Researcher: A binder for GspL, a type II secretion protein from Psychrobacter, has to cover oily side chains while satisfying the charges and exposed backbone around them.

The target sequence is: MLHVWLRAQHSPLAVWHEDAQQWQTVDGWQQLQAIYGSHKNNAHKTLCLYFPSSHLLQVDTEFTAAQLKQLGVSGKQYLFEEMSLAPVEQLAIRQISHTDRHQLYALSQNDIESWQQSTKLAGMTITALLPDFLLLPTPEEGQDSK

The starting minibinder, 75 residues long, is: MSPEEISAIKFLKLIDALFEFLEEEEGIDLEGIDVVNQEIHIYSWTENGKTKYYAYIYYYTKDGKREVSAESDLQ

Here is the predicted structure of the unmutated complex.
């Protein structure tokens, strides 16, 4: 599975290279297909796309993990009712939790379908969609700021 | 002094392990996953000064709705 970073719409892509432990810039979906197309490697047929976090809706919640599980997908979607321009039934939910703090994120179906179309034209399939803020380095883990 | 956060390298390995588990242990066709209706959960917590990570996916295939958790142990 490829890890592909979309930094902004119409921007260059970046592909994660495990061996080099770094991102390699790619000048769009056509070059992605030319370099990593499925005819070169079967592992390149699927990708995890890290999309720009500006596409996210975010809701902070004081619900517990058990309460969030009880809400289900429909209940989580309705938490976005007041801020979503799209019908909430078209929201894809992502949950990021640290310890007992839970943050919900929502992404519109229109954005997802737009990215699916681009990847399909490159001969690939999106298997995972995740926000790009997850790729930012952990600030100074284990460092003292004094 | 930063709080416990997921590093990019550890996160990429967590995602690889999650989808490897789905393919190898659950026999899921990764190209058949419905990304529109997909829900991904990422949990992290601190245990004895070390950050632990867990991820699971709630997903659909062309054969219907499925809910599967896969665990990844990060180093």
């Amino acid at each position: 599975m490829l890890h592909v970073w979309l930094r902004a719409q119409h921007s260059p892509l970046a592909v994660w290279h495990e061996d080099a432990q770094q991102w390699q810039t790619v000048d769009g979906w056509q070059q992605l297909q030319a370099i990593y197309g499925s005819h070169k490697n079967n592992a390149h047929k699927t990708l995890c796309l890290y999309f720009p976090s500006s596409h996210l809706l975010q809701v902070d919640t004081e619900f517990t993990a058990a309460q969030l599980k009880q809400l289900g997908v429909s209940g989580k979607q309705y938490l976005f009712e007041e801020m979503s321009l799209a019908p909430v039934e078209q929201l894809a939910i992502r949950q990021i939790s640290h310890t007992d703090r839970h943050q919900l994120y929502a992404l519109s179906q229109n954005d997802i379908e737009s990215w699916q179309q681009s990847t399909k034209l490159a001969g690939m399939t999106i298997t995972a969609l995740l926000p790009d803020f997850l790729l930012l380095p952990t600030p100074e883990e284990g460092q003292d700021s004094k | 002094m930063s709080p416990e956060e997921i590093s990019a390298i550890k996160f990429l390995k967590l995602i690889d392990a999650l989808f490897e588990f789905l393919e190898e242990e659950e026999g899921i066709d990764l190209e058949g996953i419905d990304v529109v209706n997909q829900e991904i959960h990422i949990y992290s917590w601190t245990e004895n000064g070390k950050t632990k990570y867990y991820a699971y996916i709630y997903y659909y295939t062309k054969d219907g709705k499925r809910e599967v958790s896969a665990e990844s142990d990060l180093q």

Modeller: Every structure and outcome here is computed, and nothing is measured. In the starting model, a binder helix lies against the target, a binder strand pairs with a target strand, and the connecting loop also makes contact. Each round alters the baseline, the best design so far.

Researcher: Round one swaps binder glutamate 4 to alanine and valine 35 to threonine. What happens?

Modeller: Glu4 sits near the target's like-charged Glu141, and Val35 rests against target Ile126, Thr127 and Leu129. Predicted binding is far weaker, with no reliable placement of the binder. Threonine's hydroxyl may suit that oily patch poorly, though neither swap is isolated.

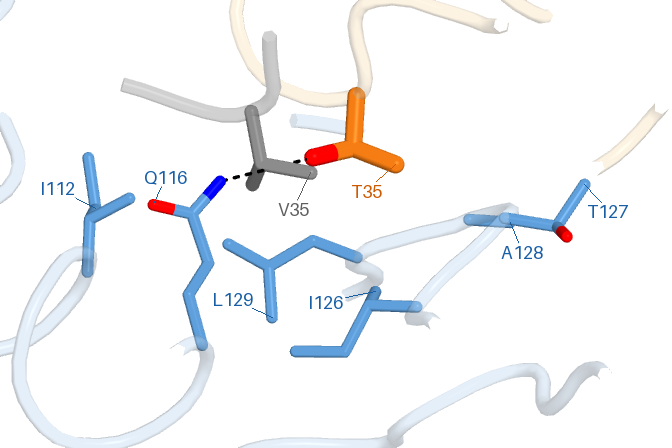
Binder valine 35 to threonine, with the old side chain gray, the new one orange, and target residues including Ile126, Thr127 and Leu129 blue. Dashes in these pictures mark polar contacts in a single prediction; the text follows the consensus of the predictions, so the two can differ.

Researcher: What about binder phenylalanine 19 to tyrosine?

Modeller: The ring lies against target Met1, Thr127 and Ala128. The swap is predicted to impair binding, and the complex becomes uncertain. Burying the added hydroxyl without a partner could be the cost.

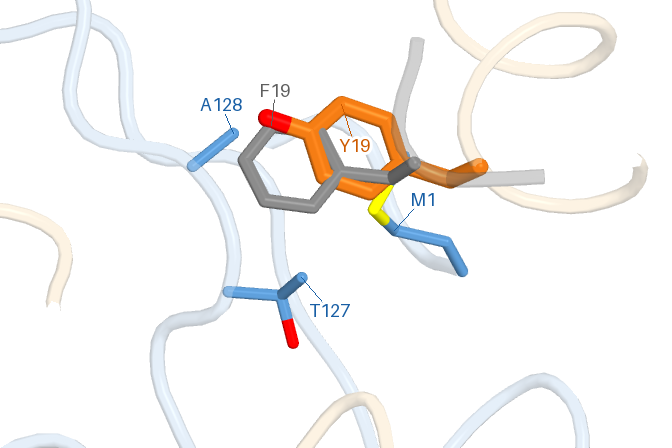
Binder phenylalanine 19 to tyrosine, beside target Met1, Thr127 and Ala128.

Researcher: And binder glutamate 4 to tyrosine, isoleucine 33 to glutamate and glutamine 38 to asparagine?

Modeller: Glu4 neighbours target Glu141, Ile33 grazes target Thr127, and Gln38 hydrogen-bonds to target Arg94 and the Thr127 backbone. Together they are predicted to diminish binding sharply, leaving no dependable pose. The shorter asparagine may miss those partners, but the other swaps could matter too.

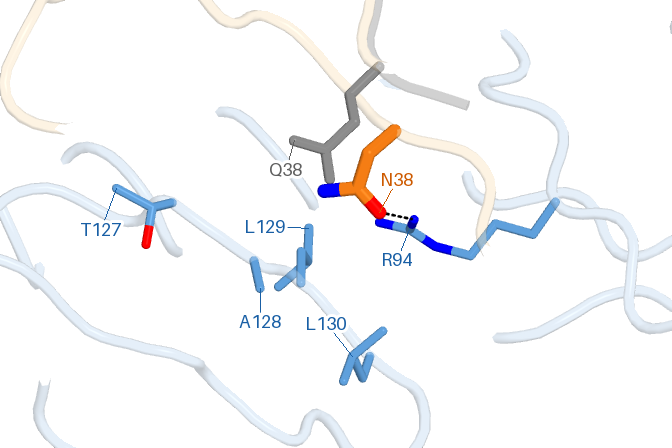
Binder glutamine 38 to asparagine, near target Arg94, Thr127 and Leu129.

Researcher: Round four takes binder glutamate 31 to lysine, glutamate 39 to lysine and tyrosine 43 to isoleucine.

Modeller: Glu31 touches target Thr125, Glu39 forms a salt bridge with target Lys76, and Tyr43 meets target Ser97 and hydrogen-bonds to its Gln95. Predicted binding is much weaker, and the new contacts are unresolved. One plausible contributor is repulsion between Lys39 and the target's lysine.

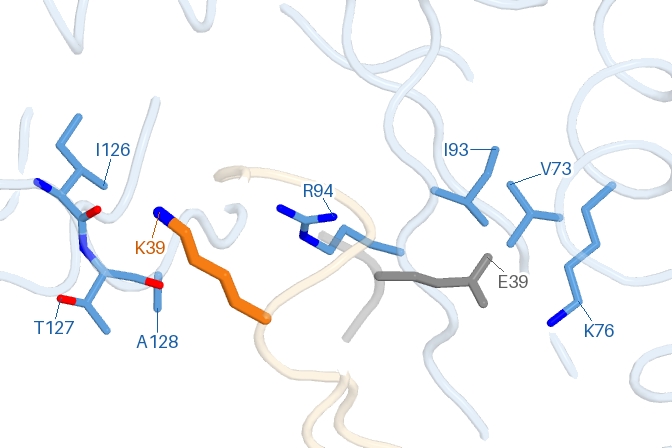
Binder glutamate 39 to lysine, overlaid on the earlier pose near target Val73, Lys76 and Ile93.

Researcher: How about binder glutamate 4 to aspartate with glutamate 39 to arginine?

Modeller: The old residues again face target Glu141 and Lys76, respectively. This pair is predicted to impair binding severely, with no trustworthy pose. Aspartate keeps the negative charge while arginine reverses it, so suspicion falls on position 39, without proof.

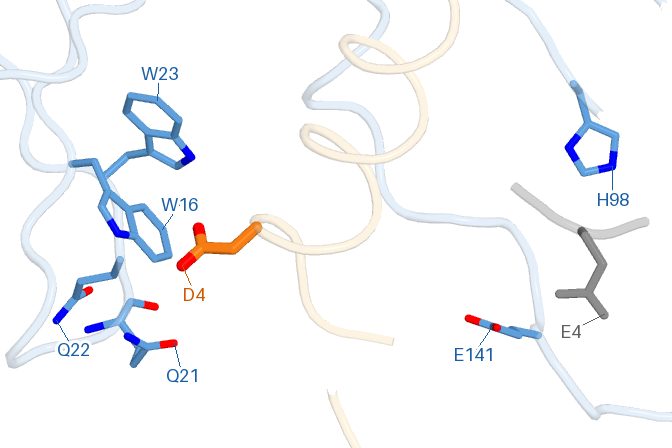
Binder glutamate 4 to aspartate, overlaid on the earlier pose with target Trp23, His98 and Glu141.

Researcher: In the binder helix, what of isoleucine 15 to valine and aspartate 16 to leucine?

Modeller: Ile15 nestles against target His3, Cys48 and Leu130. Asp16 hydrogen-bonds to that histidine, near the target's negative Glu18. Predicted binding is far weaker, and no clear arrangement emerges. Trimming a hydrophobic contact while removing a hydrogen bond probably outweighs any relief of repulsion.

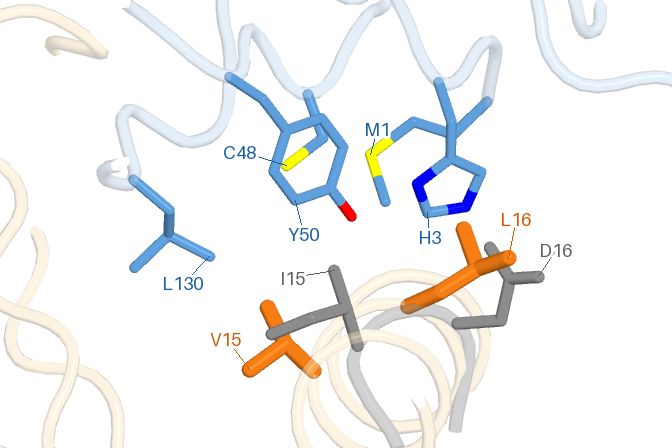
Binder isoleucine 15 to valine and aspartate 16 to leucine, overlaid on the earlier pose by target His3, Cys48 and Leu130.

Researcher: And binder isoleucine 9 to leucine?

Modeller: Ile9 leans on target Trp16. Predicted binding is essentially unchanged, so the starting design remains the baseline. Leucine covers the same ring, plausibly because it is similarly sized and oily, although some hydrogen bonds to target Gln95 and Ser97 disappear.

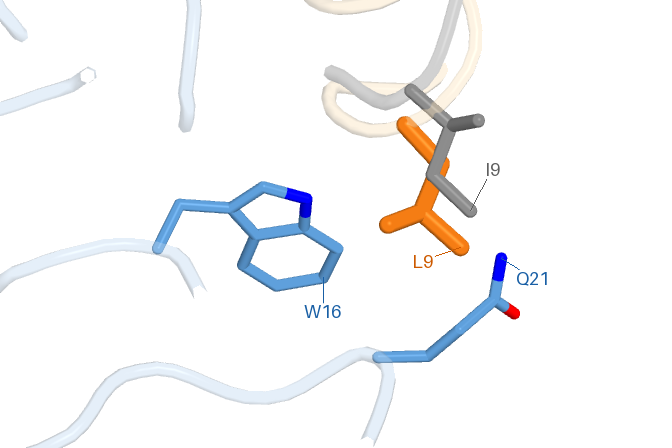
Binder isoleucine 9 to leucine, beside target Trp16 and Gln21.

Researcher: Round eight swaps binder methionine 1 to serine, histidine 41 to glutamate and tyrosine 56 to glutamate.

Modeller: Only His41 has a steady partner, hydrogen-bonding to target Gln95. The set is predicted to boost binding and becomes the baseline. Glu41 forms salt bridges with target Lys69 and Lys76, Glu56 also pairs with Lys69, and Ser1 stays free. Complementing those lysines likely helps, even though binder Glu39 loses its bridge, but the credit cannot be divided.

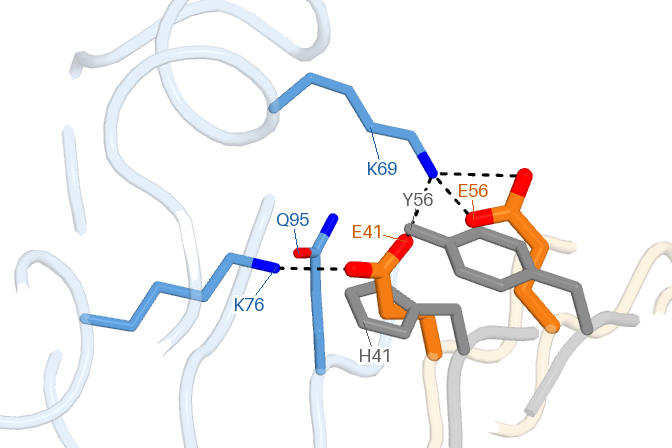
Binder histidine 41 to glutamate and tyrosine 56 to glutamate, with target Lys69, Lys76 and Gln95.

Researcher: What follows from binder serine 2 to asparagine and phenylalanine 11 to leucine?

Modeller: Ser2 has no lasting contact, while Phe11 meets target Tyr50, Leu130 and Leu134. Predicted binding is stronger, and both swaps carry forward. Asn2 remains unengaged, Leu11 keeps target Leu134, and binder Glu39 regains its salt bridge. Contacts at the swapped positions don't explain the gain.

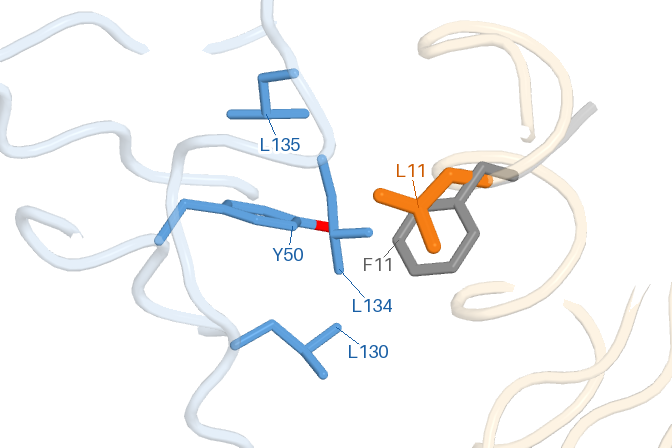
Binder phenylalanine 11 to leucine, among target Tyr50, Leu130 and Leu134.

Researcher: Then binder glutamate 4 to leucine and leucine 12 to phenylalanine?

Modeller: Glu4 now lacks a steady partner, and Leu12 sits among target His3, Trp16, Trp23 and Tyr50. The pair is predicted to improve binding and joins the baseline. Leu4 reaches target Ile96 and Leu134, while Phe12 keeps the old neighbours and adds target Leu135. Binder Asn2 also hydrogen-bonds to the target backbone at Leu134 and Leu136. A fuller aromatic pocket and a better anchored N-terminal loop may both contribute.

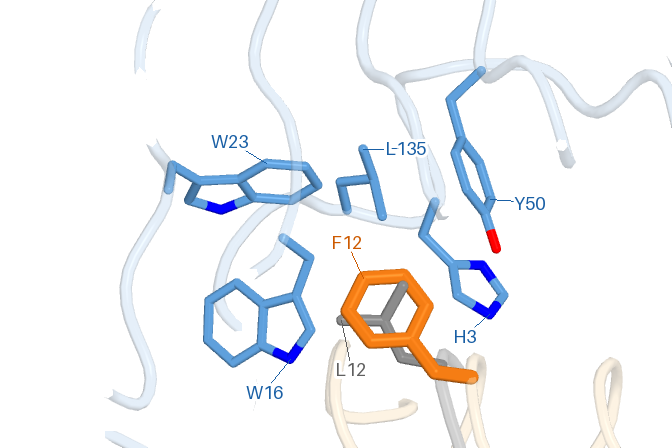
Binder leucine 12 to phenylalanine, among target His3, Trp16, Trp23, Tyr50 and Leu135.

Researcher: What does binder isoleucine 42 to leucine do?

Modeller: Ile42 pairs its backbone with target Gln95 and Ser97 and touches target Ile96 and Leu130. Predicted binding is stronger, so leucine stays. The backbone bonds persist while the side chain shifts to target Leu134. Branching farther from the backbone may fit this surface better.

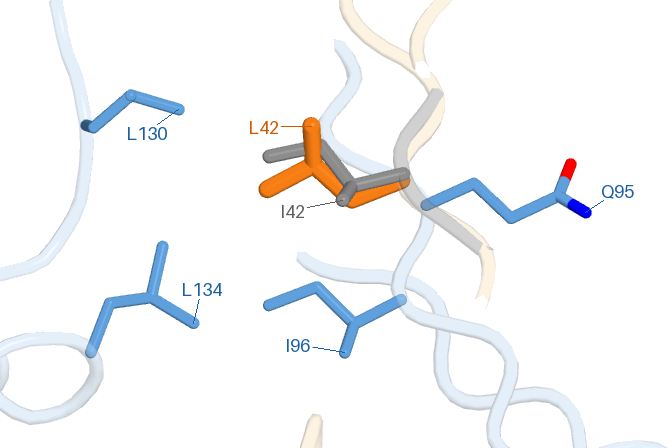
Binder isoleucine 42 to leucine, with target Gln95, Ile96, Leu130 and Leu134.

Researcher: Round twelve brings binder asparagine 2 to histidine, glutamine 38 to phenylalanine and glutamate 39 to tryptophan.

Modeller: Asn2 hydrogen-bonds to target Leu134 and Leu136, Gln38 to target Arg94, Thr127 and Leu129, and Glu39 pairs with target Lys76. These swaps are predicted to diminish binding. His2 retains only Leu134, Phe38 merely brushes Thr127, and Trp39 lies on Arg94. The rings apparently cannot repay the lost polar interactions.

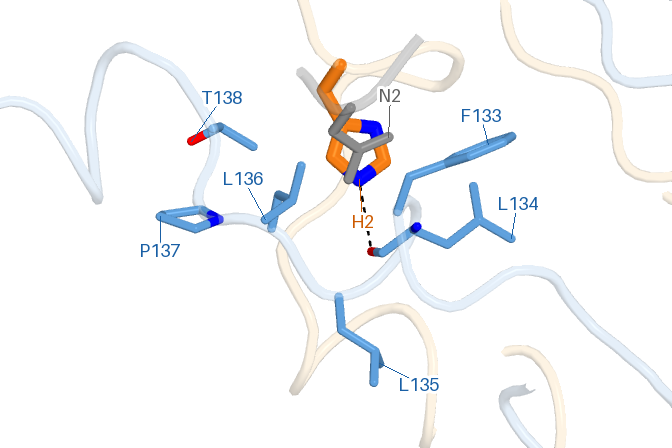
Binder asparagine 2 to histidine, near target Leu134, Leu136 and Thr138.

Researcher: And binder valine 36 to tyrosine?

Modeller: Val36 contacts target Gln109 and Ile112. With tyrosine, predicted binding is weaker. The ring adds target Glu113, but nearby binder residues lose hydrogen bonds to target Thr125 and Gln116 while gaining one to Thr127. The extra bulk may shift the loop unfavorably.

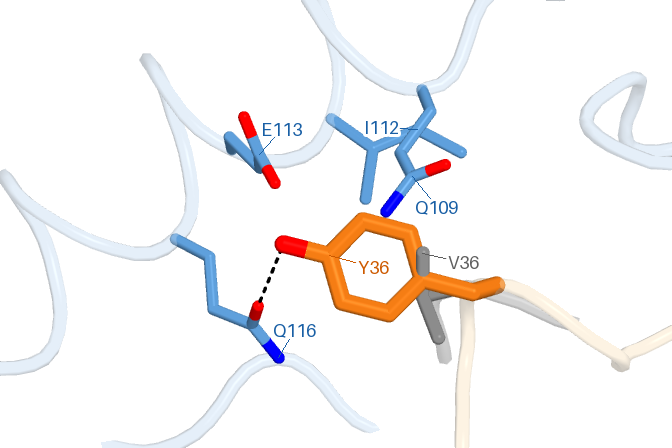
Binder valine 36 to tyrosine, beside target Gln109, Ile112, Glu113 and Gln116.

Researcher: How does binder isoleucine 6 to arginine fare?

Modeller: Ile6 only skims target Leu134, Leu136 and Thr138. Arginine is predicted to impair binding greatly. It finds no steady partner, and binder Asn2 loses its bonds to the target backbone. Isoleucine may therefore help by holding the N-terminal loop in shape.

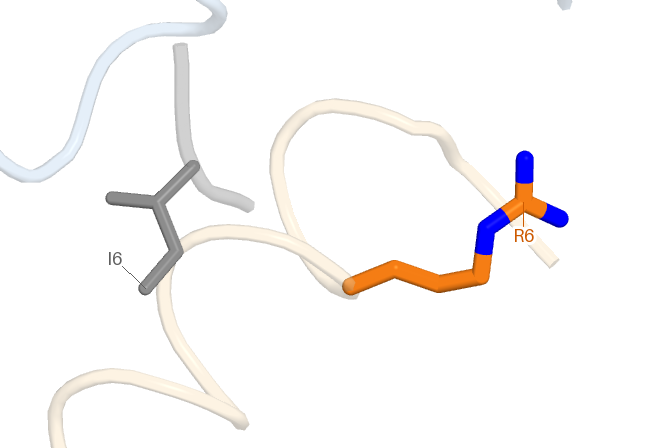
Binder isoleucine 6 to arginine, with the old binder overlaid on the new pose and no target residue near enough to draw.

Researcher: What about binder serine 1 to valine, phenylalanine 12 to glutamate and threonine 51 to lysine?

Modeller: Ser1 grazes target Phe133 and Leu136, Phe12 occupies the aromatic pocket, and Thr51 has no regular contact. Predicted binding is much weaker. Val1 changes little and Lys51 touches target Glu141, while Glu12 loses target Trp23, Tyr50 and Leu135. An acid in that pocket, close to target Glu18, is the likeliest cause, though not an isolated one.

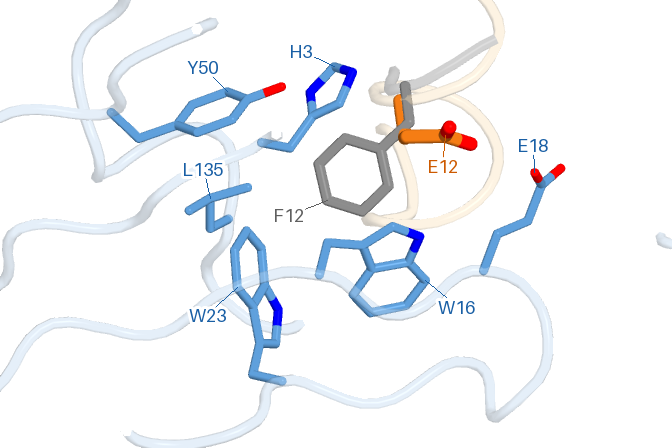
Binder phenylalanine 12 to glutamate, with target His3, Trp16, Glu18, Trp23 and Tyr50.

Researcher: And binder glutamate 5 to lysine with alanine 8 to threonine?

Modeller: Glu5 rests on target His98, and Ala8 lightly touches target Leu135. The combination is predicted to diminish binding. Lys5 keeps the histidine contact and Thr8 brushes target Trp23 and Leu135, so local contacts offer little explanation. Farther away, hydrogen bonds to target Thr125 and Gln116 are lost.

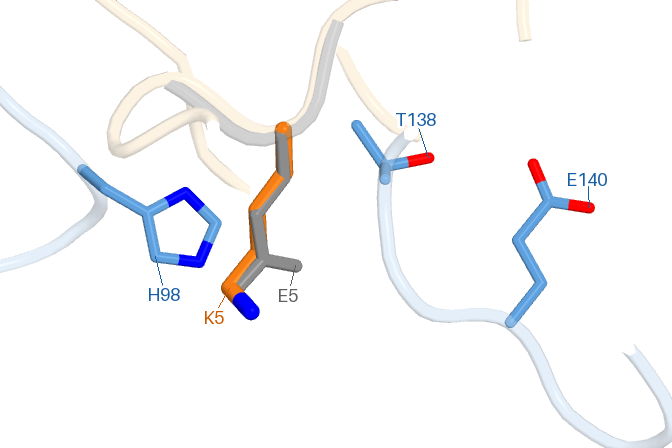
Binder glutamate 5 to lysine, near target His98, Thr138 and Glu140.

Researcher: What comes of binder alanine 8 to serine and glutamate 39 to aspartate?

Modeller: Ala8 skims target Leu135, while Glu39 meets target Val73 and Ile93 and bridges to Lys76. Here predicted binding is weaker. Asp39 keeps all those partners, and Ser8 grazes target Leu135 and Glu141. Contacts shift around binder Glu31 and Ile33, but the cause is unclear.

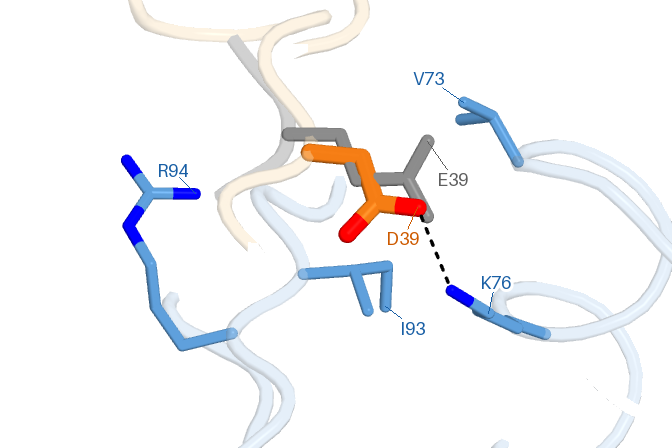
Binder glutamate 39 to aspartate, beside target Val73, Lys76, Ile93 and Arg94.

Researcher: Which design comes out best overall?

Modeller: The baseline from round eleven, whose predicted binding is far stronger than the start's, with a confidently modelled interface. It carries Ser1, Asn2, Leu4, Leu11, Phe12, Glu41, Leu42 and Glu56.

Its sequence is: SNPLEISAIKLFKLIDALFEFLEEEEGIDLEGIDVVNQEIELYSWTENGKTKYYAEIYYYTKDGKREVSAESDLQ

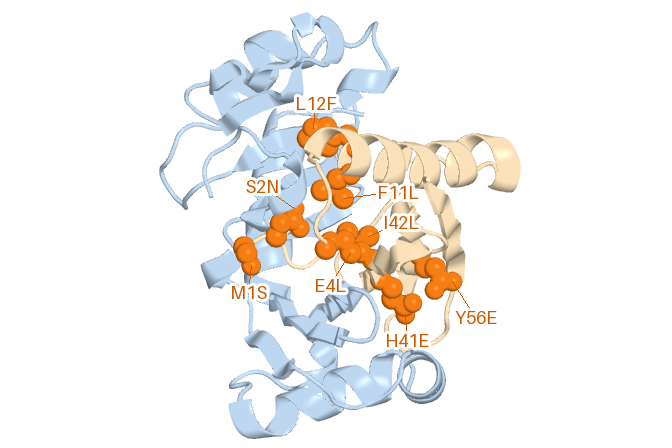
The whole final complex, with the target pale blue, the binder pale orange, and side chains that differ from the start as orange spheres.

Researcher: So what does this target want from a binder?

Modeller: The predictions favor a hydrophobic helix face, with binder Phe12 in the aromatic pocket, supported by Leu11, Ile15 and Phe19. They favor backbone pairing through binder positions 40, 42 and 44, leucines at 4 and 42 against target Leu134, and glutamates at 39, 41 and 56 facing target Lys69 and Lys76. Binder Asn2 and Gln38 supply amides for the target backbone, while the loops suit aliphatic Ile6, Val35 and Val36.

Single swaps argue against arginine at binder position 6 and tyrosine at 19 or 36. Combined swaps suggest, less firmly, avoiding an acid at 12, a positive charge at 39, or the loss of glutamine at 38.